# Side-chain swaps in a minibinder against S-phase kinase-associated protein 1

The starting design is a 65-residue minibinder that lays two helices and their connecting loop against the largely helical C-terminal region of S-phase kinase-associated protein 1, from the melanogaster group of fruit flies.

Target sequence: MSTTPPESKMPIFVNLQTNDGVVHTVDIRLAHQLGETICGIMRMEEGCYSFDIIPLPRINGEIMAFIIKWCTLVQDLEDNVMTRSKEIFLNLLKKDMAQPHFLLQLLKASDYLGMENFTAVGAKLLAEAINTCRNSEEICYRFNVDRD

Starting binder sequence: SALKRFQSQRLLIYIANRDLPKSTVELTFRAFLEAQAEEAGEEGEEAEEEIEELIEEFMKMVAAQ

All structures and outcomes described here come from computational prediction, and none has been measured in an experiment. Residues belong to the binder unless identified as the target's.

On helix 1, Leu11, Leu12, Tyr14 and Ile15 cover a surface that includes target Leu104, Ile130, Ile139 and Val145, while Lys4 hydrogen-bonds to the target backbone. The loop places Leu20 against target Leu104 and Pro21 against target Asp111. Helix 2 runs from Ser23, which hydrogen-bonds to that aspartate, through Thr24, Leu27, Thr28 and Ala31 to Phe32, which meets target Asn131. Each variant is made from, and compared with, the best design so far, called the parent sequence.

## R18Y, L27A and F32K

With R18Y, L27A and F32K together, predicted affinity is much lower. In the parent sequence, Arg18 only grazes target Asp146, but Leu27 rests on target Thr119 and Ala123, and Phe32 on target Asn131. Removing these hydrophobic groups from helix 2 is a plausible cause, although the variant has no reliable modelled placement and no single swap can be blamed.

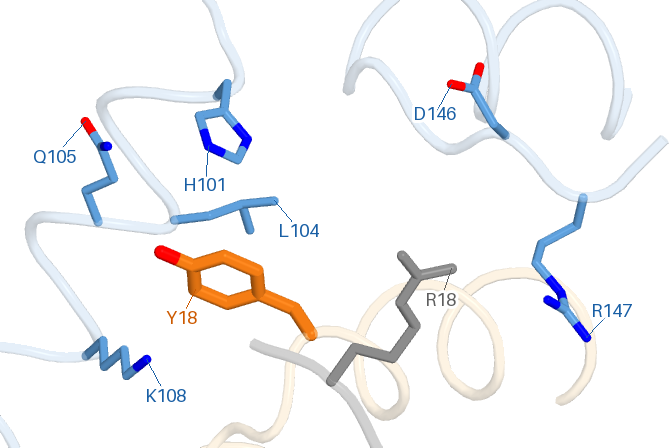
R18Y, overlaid on the parent's pose near target Leu104, Lys108 and Asp146, with the old side chain gray, the new one orange and target residues blue. Dashes in these pictures mark polar contacts in a single prediction; only those that persist from model to model count as bonds in the text.

## Q7E

The helix 1 swap Q7E is predicted to be harmless. Gln7 lies against target Asn135, whereas glutamate meets target Ser136 and forms a salt bridge with target Arg147. The charge pair brings no net benefit, perhaps because water competes for both partners, and Gln7 stays.

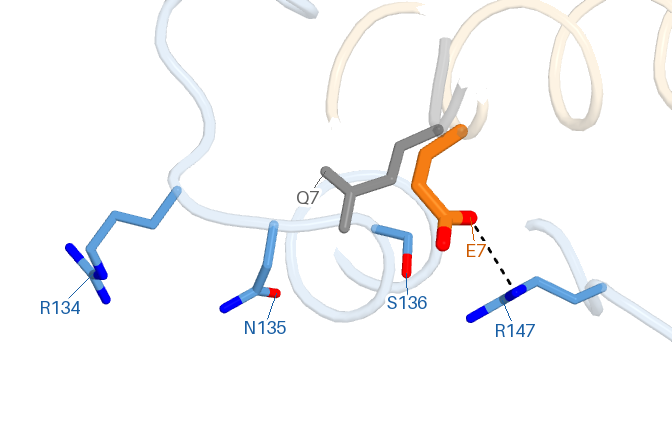
Q7E beside target Asn135, Ser136 and Arg147.

## D19R

Reversing a loop charge with D19R leaves predicted affinity about the same. Asp19 sits at the fringe of target Leu104 and Lys108, while arginine reaches the backbone of target Asn144 for a hydrogen bond. Charge here seems to matter little, and the swap is not kept.

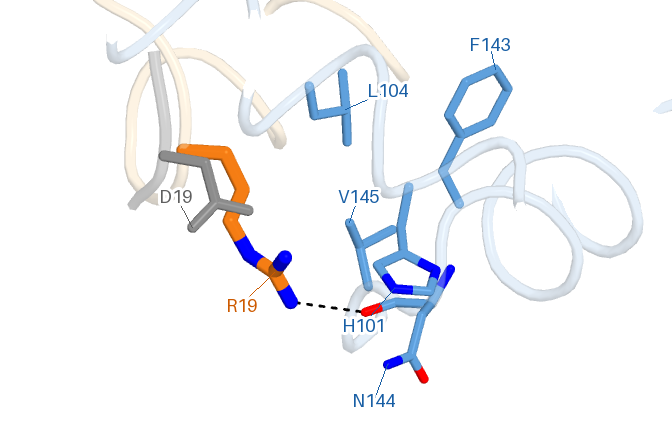
D19R with target Leu104, Asn144 and Val145.

## P21R and T24R

Introducing arginines through P21R and T24R is predicted to be severely damaging. Pro21 normally lies against target Asp111 and Thr24 against target Leu107, but the variant cannot be placed with confidence. Long, charged side chains may crowd the junction of the loop and helix 2, or losing proline may loosen the turn.

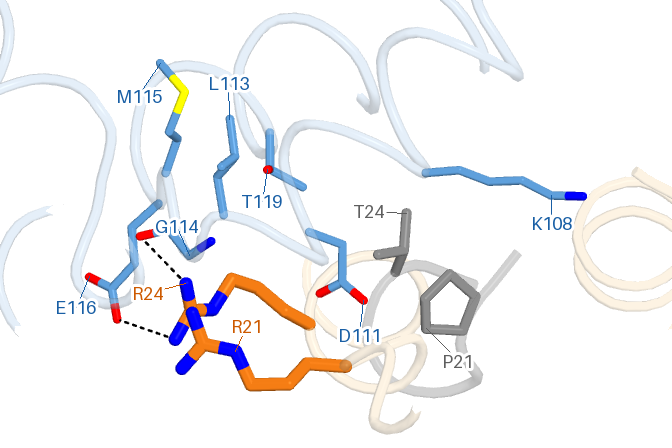
P21R and T24R near target Lys108, Asp111 and Thr119.

## L20W

Predicted affinity is lower with L20W in the loop. Leucine contacts target Leu104, and tryptophan extends this to target Leu107, Lys108 and Leu126. However, Leu12 loses target Ile130 and Thr24 loses target Leu107, suggesting that the bulky ring makes room for itself at the expense of both helices.

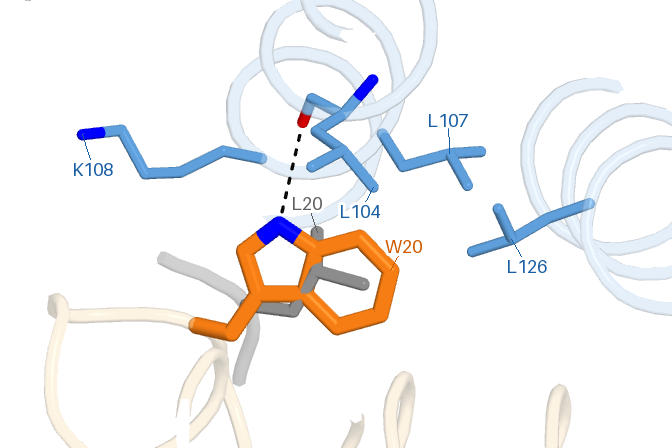
L20W among target Leu104, Leu107, Lys108 and Leu126.

## F32H

On helix 2, F32H is predicted to be harmful. Phenylalanine leans on target Asn131, whereas histidine only skims that residue and target Ala127. The more polar ring appears to give up packing without earning a hydrogen bond, so the starting design remains the parent sequence.

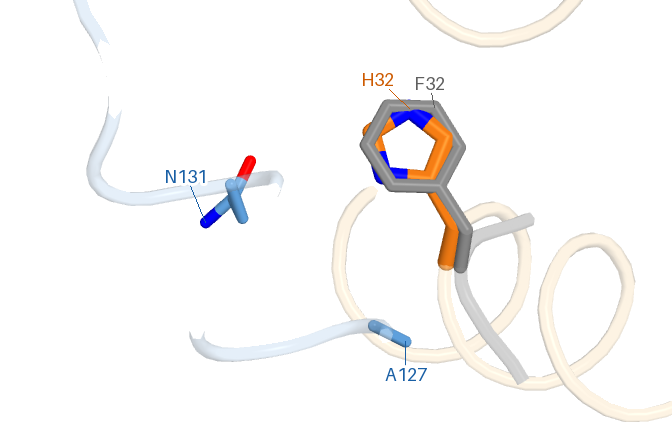
F32H next to target Ala127 and Asn131.

## A35Q

The A35Q variant has higher predicted affinity and becomes the parent sequence. Ala35, farther along helix 2, makes no lasting contact, but glutamine is long enough to lie against target Glu128. Gln36 and Glu39 also gain hydrogen bonds to target Asn131, so the benefit probably comes from engaging more of the helix.

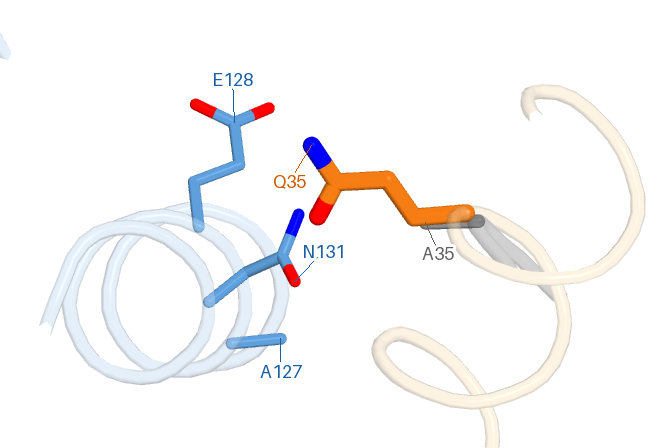
A35Q with target Ala127, Glu128 and Asn131.

## L20P and Q35R

Combining L20P with Q35R makes predicted affinity far lower. In the parent sequence, Leu20 now nestles among target Leu104, Leu107 and Lys108, and Gln35 meets target Glu128. Proline could distort the loop and arginine could fit poorly on helix 2, but the variant yields no trustworthy complex in which to check either idea. Both are dropped.

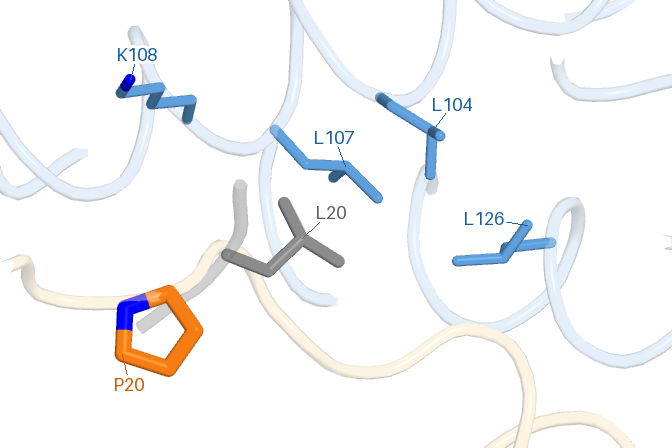
L20P, overlaid on the parent's pose near target Leu104, Leu107 and Lys108.

## F32V

F32V is predicted to be advantageous and is carried forward. Where phenylalanine rests on target Asn131, valine contacts the nonpolar target residues Ala127 and Ile130, and its backbone hydrogen-bonds to target Asn131. Gln35 gains a bond to that asparagine as Glu39 loses one. Considered alongside F32H, this suggests that a side chain both compact and hydrophobic seats helix 2 better.

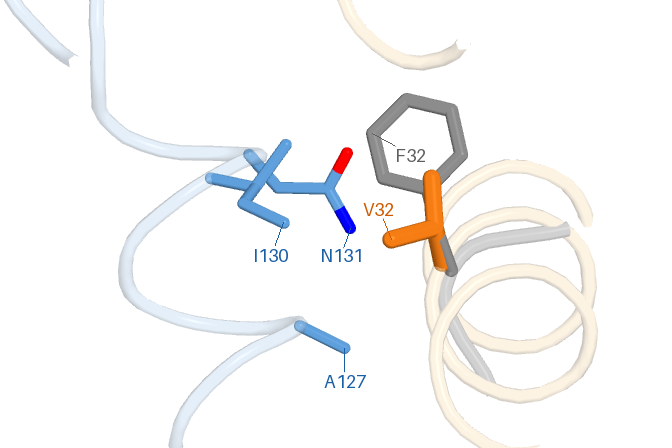
F32V beside target Ala127, Ile130 and Asn131.

## L20M

The loop swap L20M is predicted to be tolerated, with no gain. Leucine touches target Leu107 in this parent sequence, and methionine also reaches target Leu104 and Lys108. A flexible hydrophobic chain seems to fit more easily than tryptophan's rigid ring, but Leu20 stays.

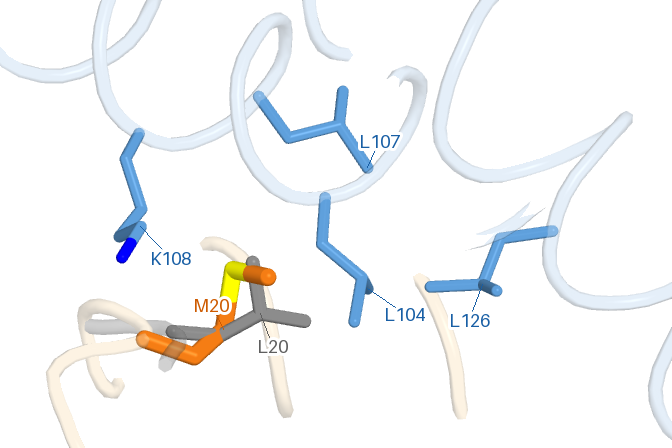
L20M among target Leu104, Leu107 and Lys108.

## A31N

Predicted affinity is essentially unchanged by A31N. Alanine and asparagine both lie against target Lys124 from helix 2, so the amide appears to add little. The parent sequence keeps Ala31.

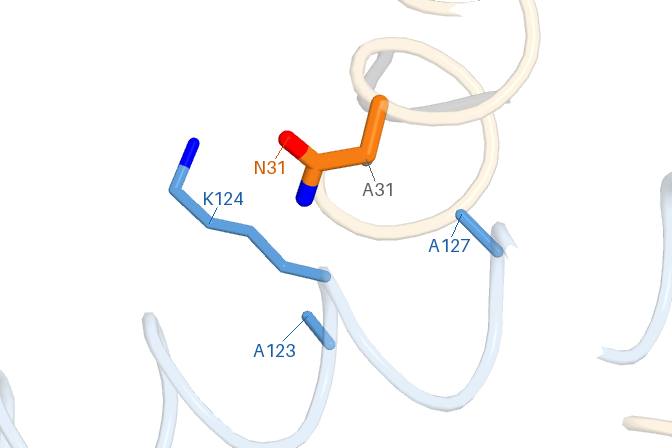
A31N near target Ala123, Lys124 and Ala127.

## T24A

Trimming helix 2 with T24A is predicted to be harmless. Threonine contacts target Leu107 and hydrogen-bonds to target Asp111, which alanine scarcely reaches, and Leu27 also loses target Ala123. These losses do not explain the neutral outcome, though they imply that the hydroxyl's bond is dispensable. The swap is not adopted.

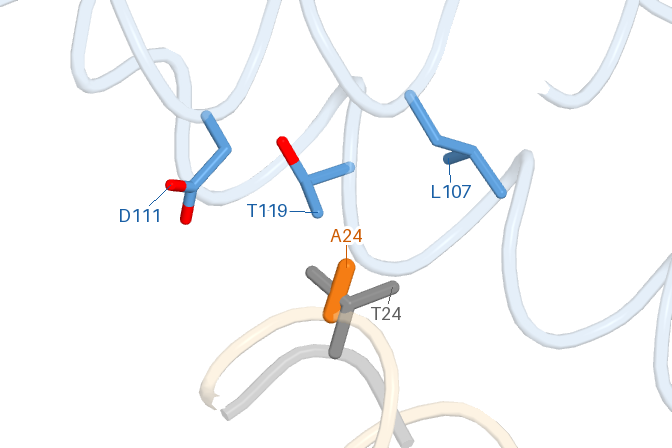
T24A with target Leu107, Asp111 and Thr119.

## D19E and T28N

The pair D19E and T28N is predicted to be very harmful and is discarded. Glu19 stays peripheral, like the aspartate it replaces. Thr28 sits on target Leu126 and Ala127, and asparagine keeps the former contact while trading the latter for a hydrogen bond to the target backbone. Meanwhile, Leu11 and Leu12 lose target Ile130, and Gln7 loses target Asn135. An amide in this nonpolar patch may unseat helix 1, although neither swap is tested alone.

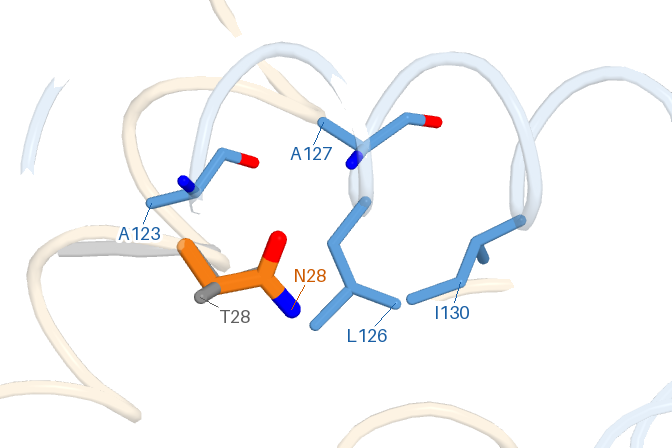
T28N among target Leu126, Ala127 and Ile130.

## T24V and A31N

Together, T24V and A31N give higher predicted affinity, and both enter the parent sequence. Valine has threonine's shape with a methyl in place of the hydroxyl, and it contacts target Leu107 and Asp111 without the hydrogen bond. Asn31 keeps alanine's contact with target Lys124, while Leu20 loses target Leu107. Because A31N alone is neutral, more hydrophobic packing at position 24 is the likelier cause, though the swaps may cooperate.

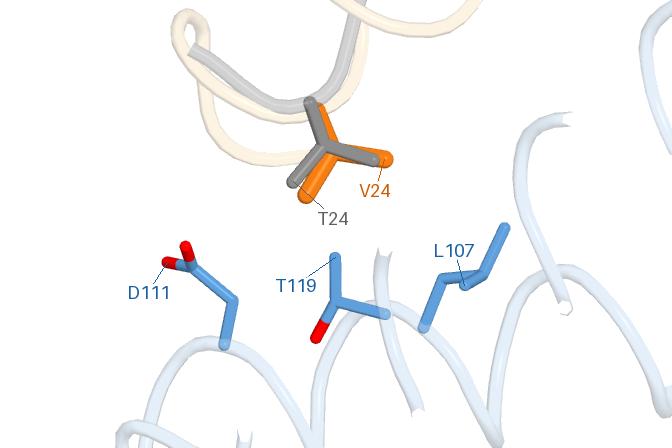
T24V beside target Leu107, Asp111 and Thr119.

## Q35Y

Q35Y is predicted to be damaging. By now, Gln35 lies along target Ala127 and Glu128 and hydrogen-bonds to target Asn131 and the backbone of target Lys124 and Glu128. Tyrosine preserves the packing but replaces that network with a bond to target Glu128. Lys4 and Val32 also lose their bonds to target Asn131. New contacts from Glu39 to that asparagine and from Leu20 to target Leu104 apparently fail to compensate, and glutamine stays.

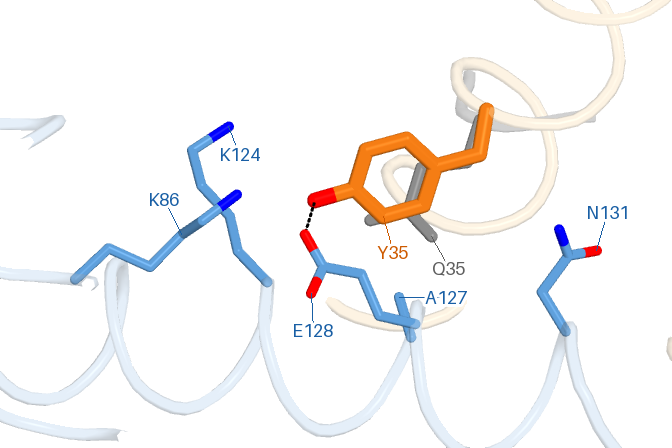
Q35Y near target Lys124, Ala127, Glu128 and Asn131.

## S8Q

With S8Q on helix 1, predicted affinity holds steady. Serine hardly reaches target Ile130 and Asn131, whereas glutamine contacts the former and hydrogen-bonds to the latter, and Leu20 picks up target Leu104. It is unclear why these additions bring no benefit. Ser8 is retained.

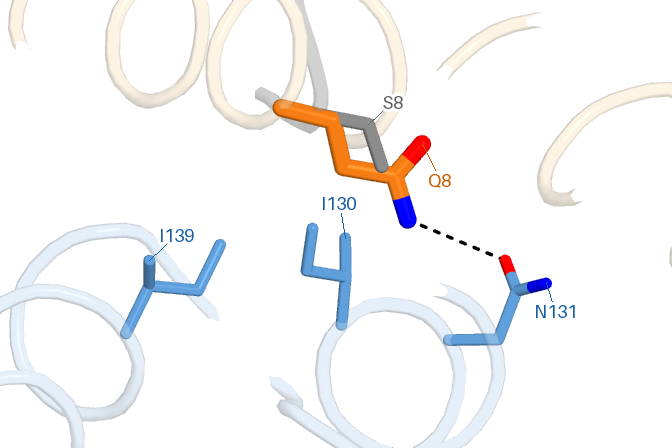
S8Q with target Ile130, Asn131 and Ile139.

## R10D, L11F and D19L

The combination of R10D, L11F and D19L is predicted to be helpful, and all three are kept. On helix 1, Arg10 has no stable partner, whereas aspartate hydrogen-bonds to target Ser136 and forms a salt bridge with target Arg147. Phe11 retains leucine's contacts with target Ile130 and Ile139 and extends to target Cys140, Phe143 and Val145. In the loop, Asp19 only brushes target Lys108, while leucine settles on target Val145.

Elsewhere, Gln7 and Tyr14 gain bonds to the backbone of target Ser136 and Asp146, respectively, and Leu20 replaces Ile15 against target Leu104. Better charge matching and fuller hydrophobic coverage may both contribute, but their shares cannot be separated.

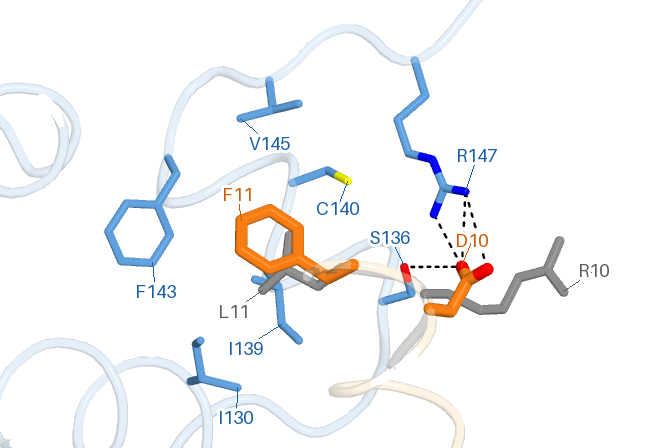
L11F and R10D among target Ile130, Ser136, Ile139, Phe143 and Arg147.

## The resulting design

The best design overall carries R10D, L11F, D19L, T24V, A31N, F32V and A35Q, and its predicted affinity is much higher than that of the starting design. Its interface is modelled with confidence and includes a hydrogen bond from Asn31 to target Lys124.

Final binder sequence: SALKRFQSQDFLIYIANRLLPKSVVELTFRNVLEQQAEEAGEEGEEAEEEIEELIEEFMKMVAAQ

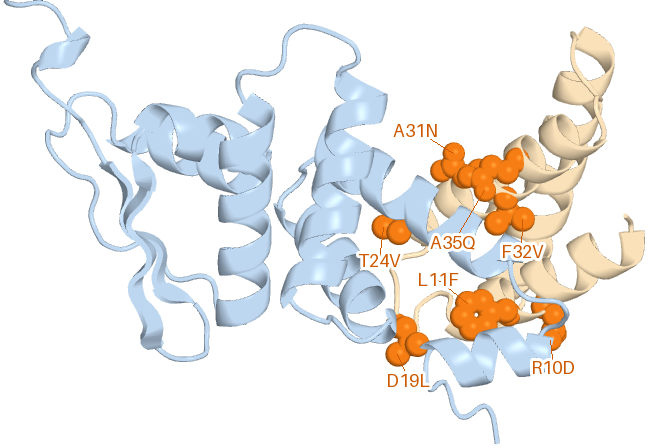
The whole final complex, with the target pale blue, the binder pale orange and side chains that differ from the start shown as orange spheres.

## What this target wants from a binder

The predictions favor a hydrophobic center with side chains sized to each site. Position 11 accommodates an aromatic ring among target Ile130, Ile139 and Phe143, with Leu12 alongside. Compact valines suit position 24, against target Leu107, and position 32, against target Ala127 and Ile130. Position 20 accepts leucine or methionine, while Pro21, Leu27 and Thr28 keep their original packing roles.

Around this center, the predictions favor glutamine at position 35, bonding to target Asn131 and the nearby target backbone. Asp10 facing target Arg147 and Leu19 on target Val145 are supported as a set with Phe11.

The swaps to avoid are tryptophan at 20, histidine at 32 and tyrosine at 35. The largest predicted losses come from combinations that strip hydrophobic groups from helix 2, put arginines at 21 and 24, or include Pro20 or Asn28. An added polar contact alone, as at positions 7, 8 and 19, does not ensure higher predicted affinity, and a local gain seems to count for little if it unseats the helices.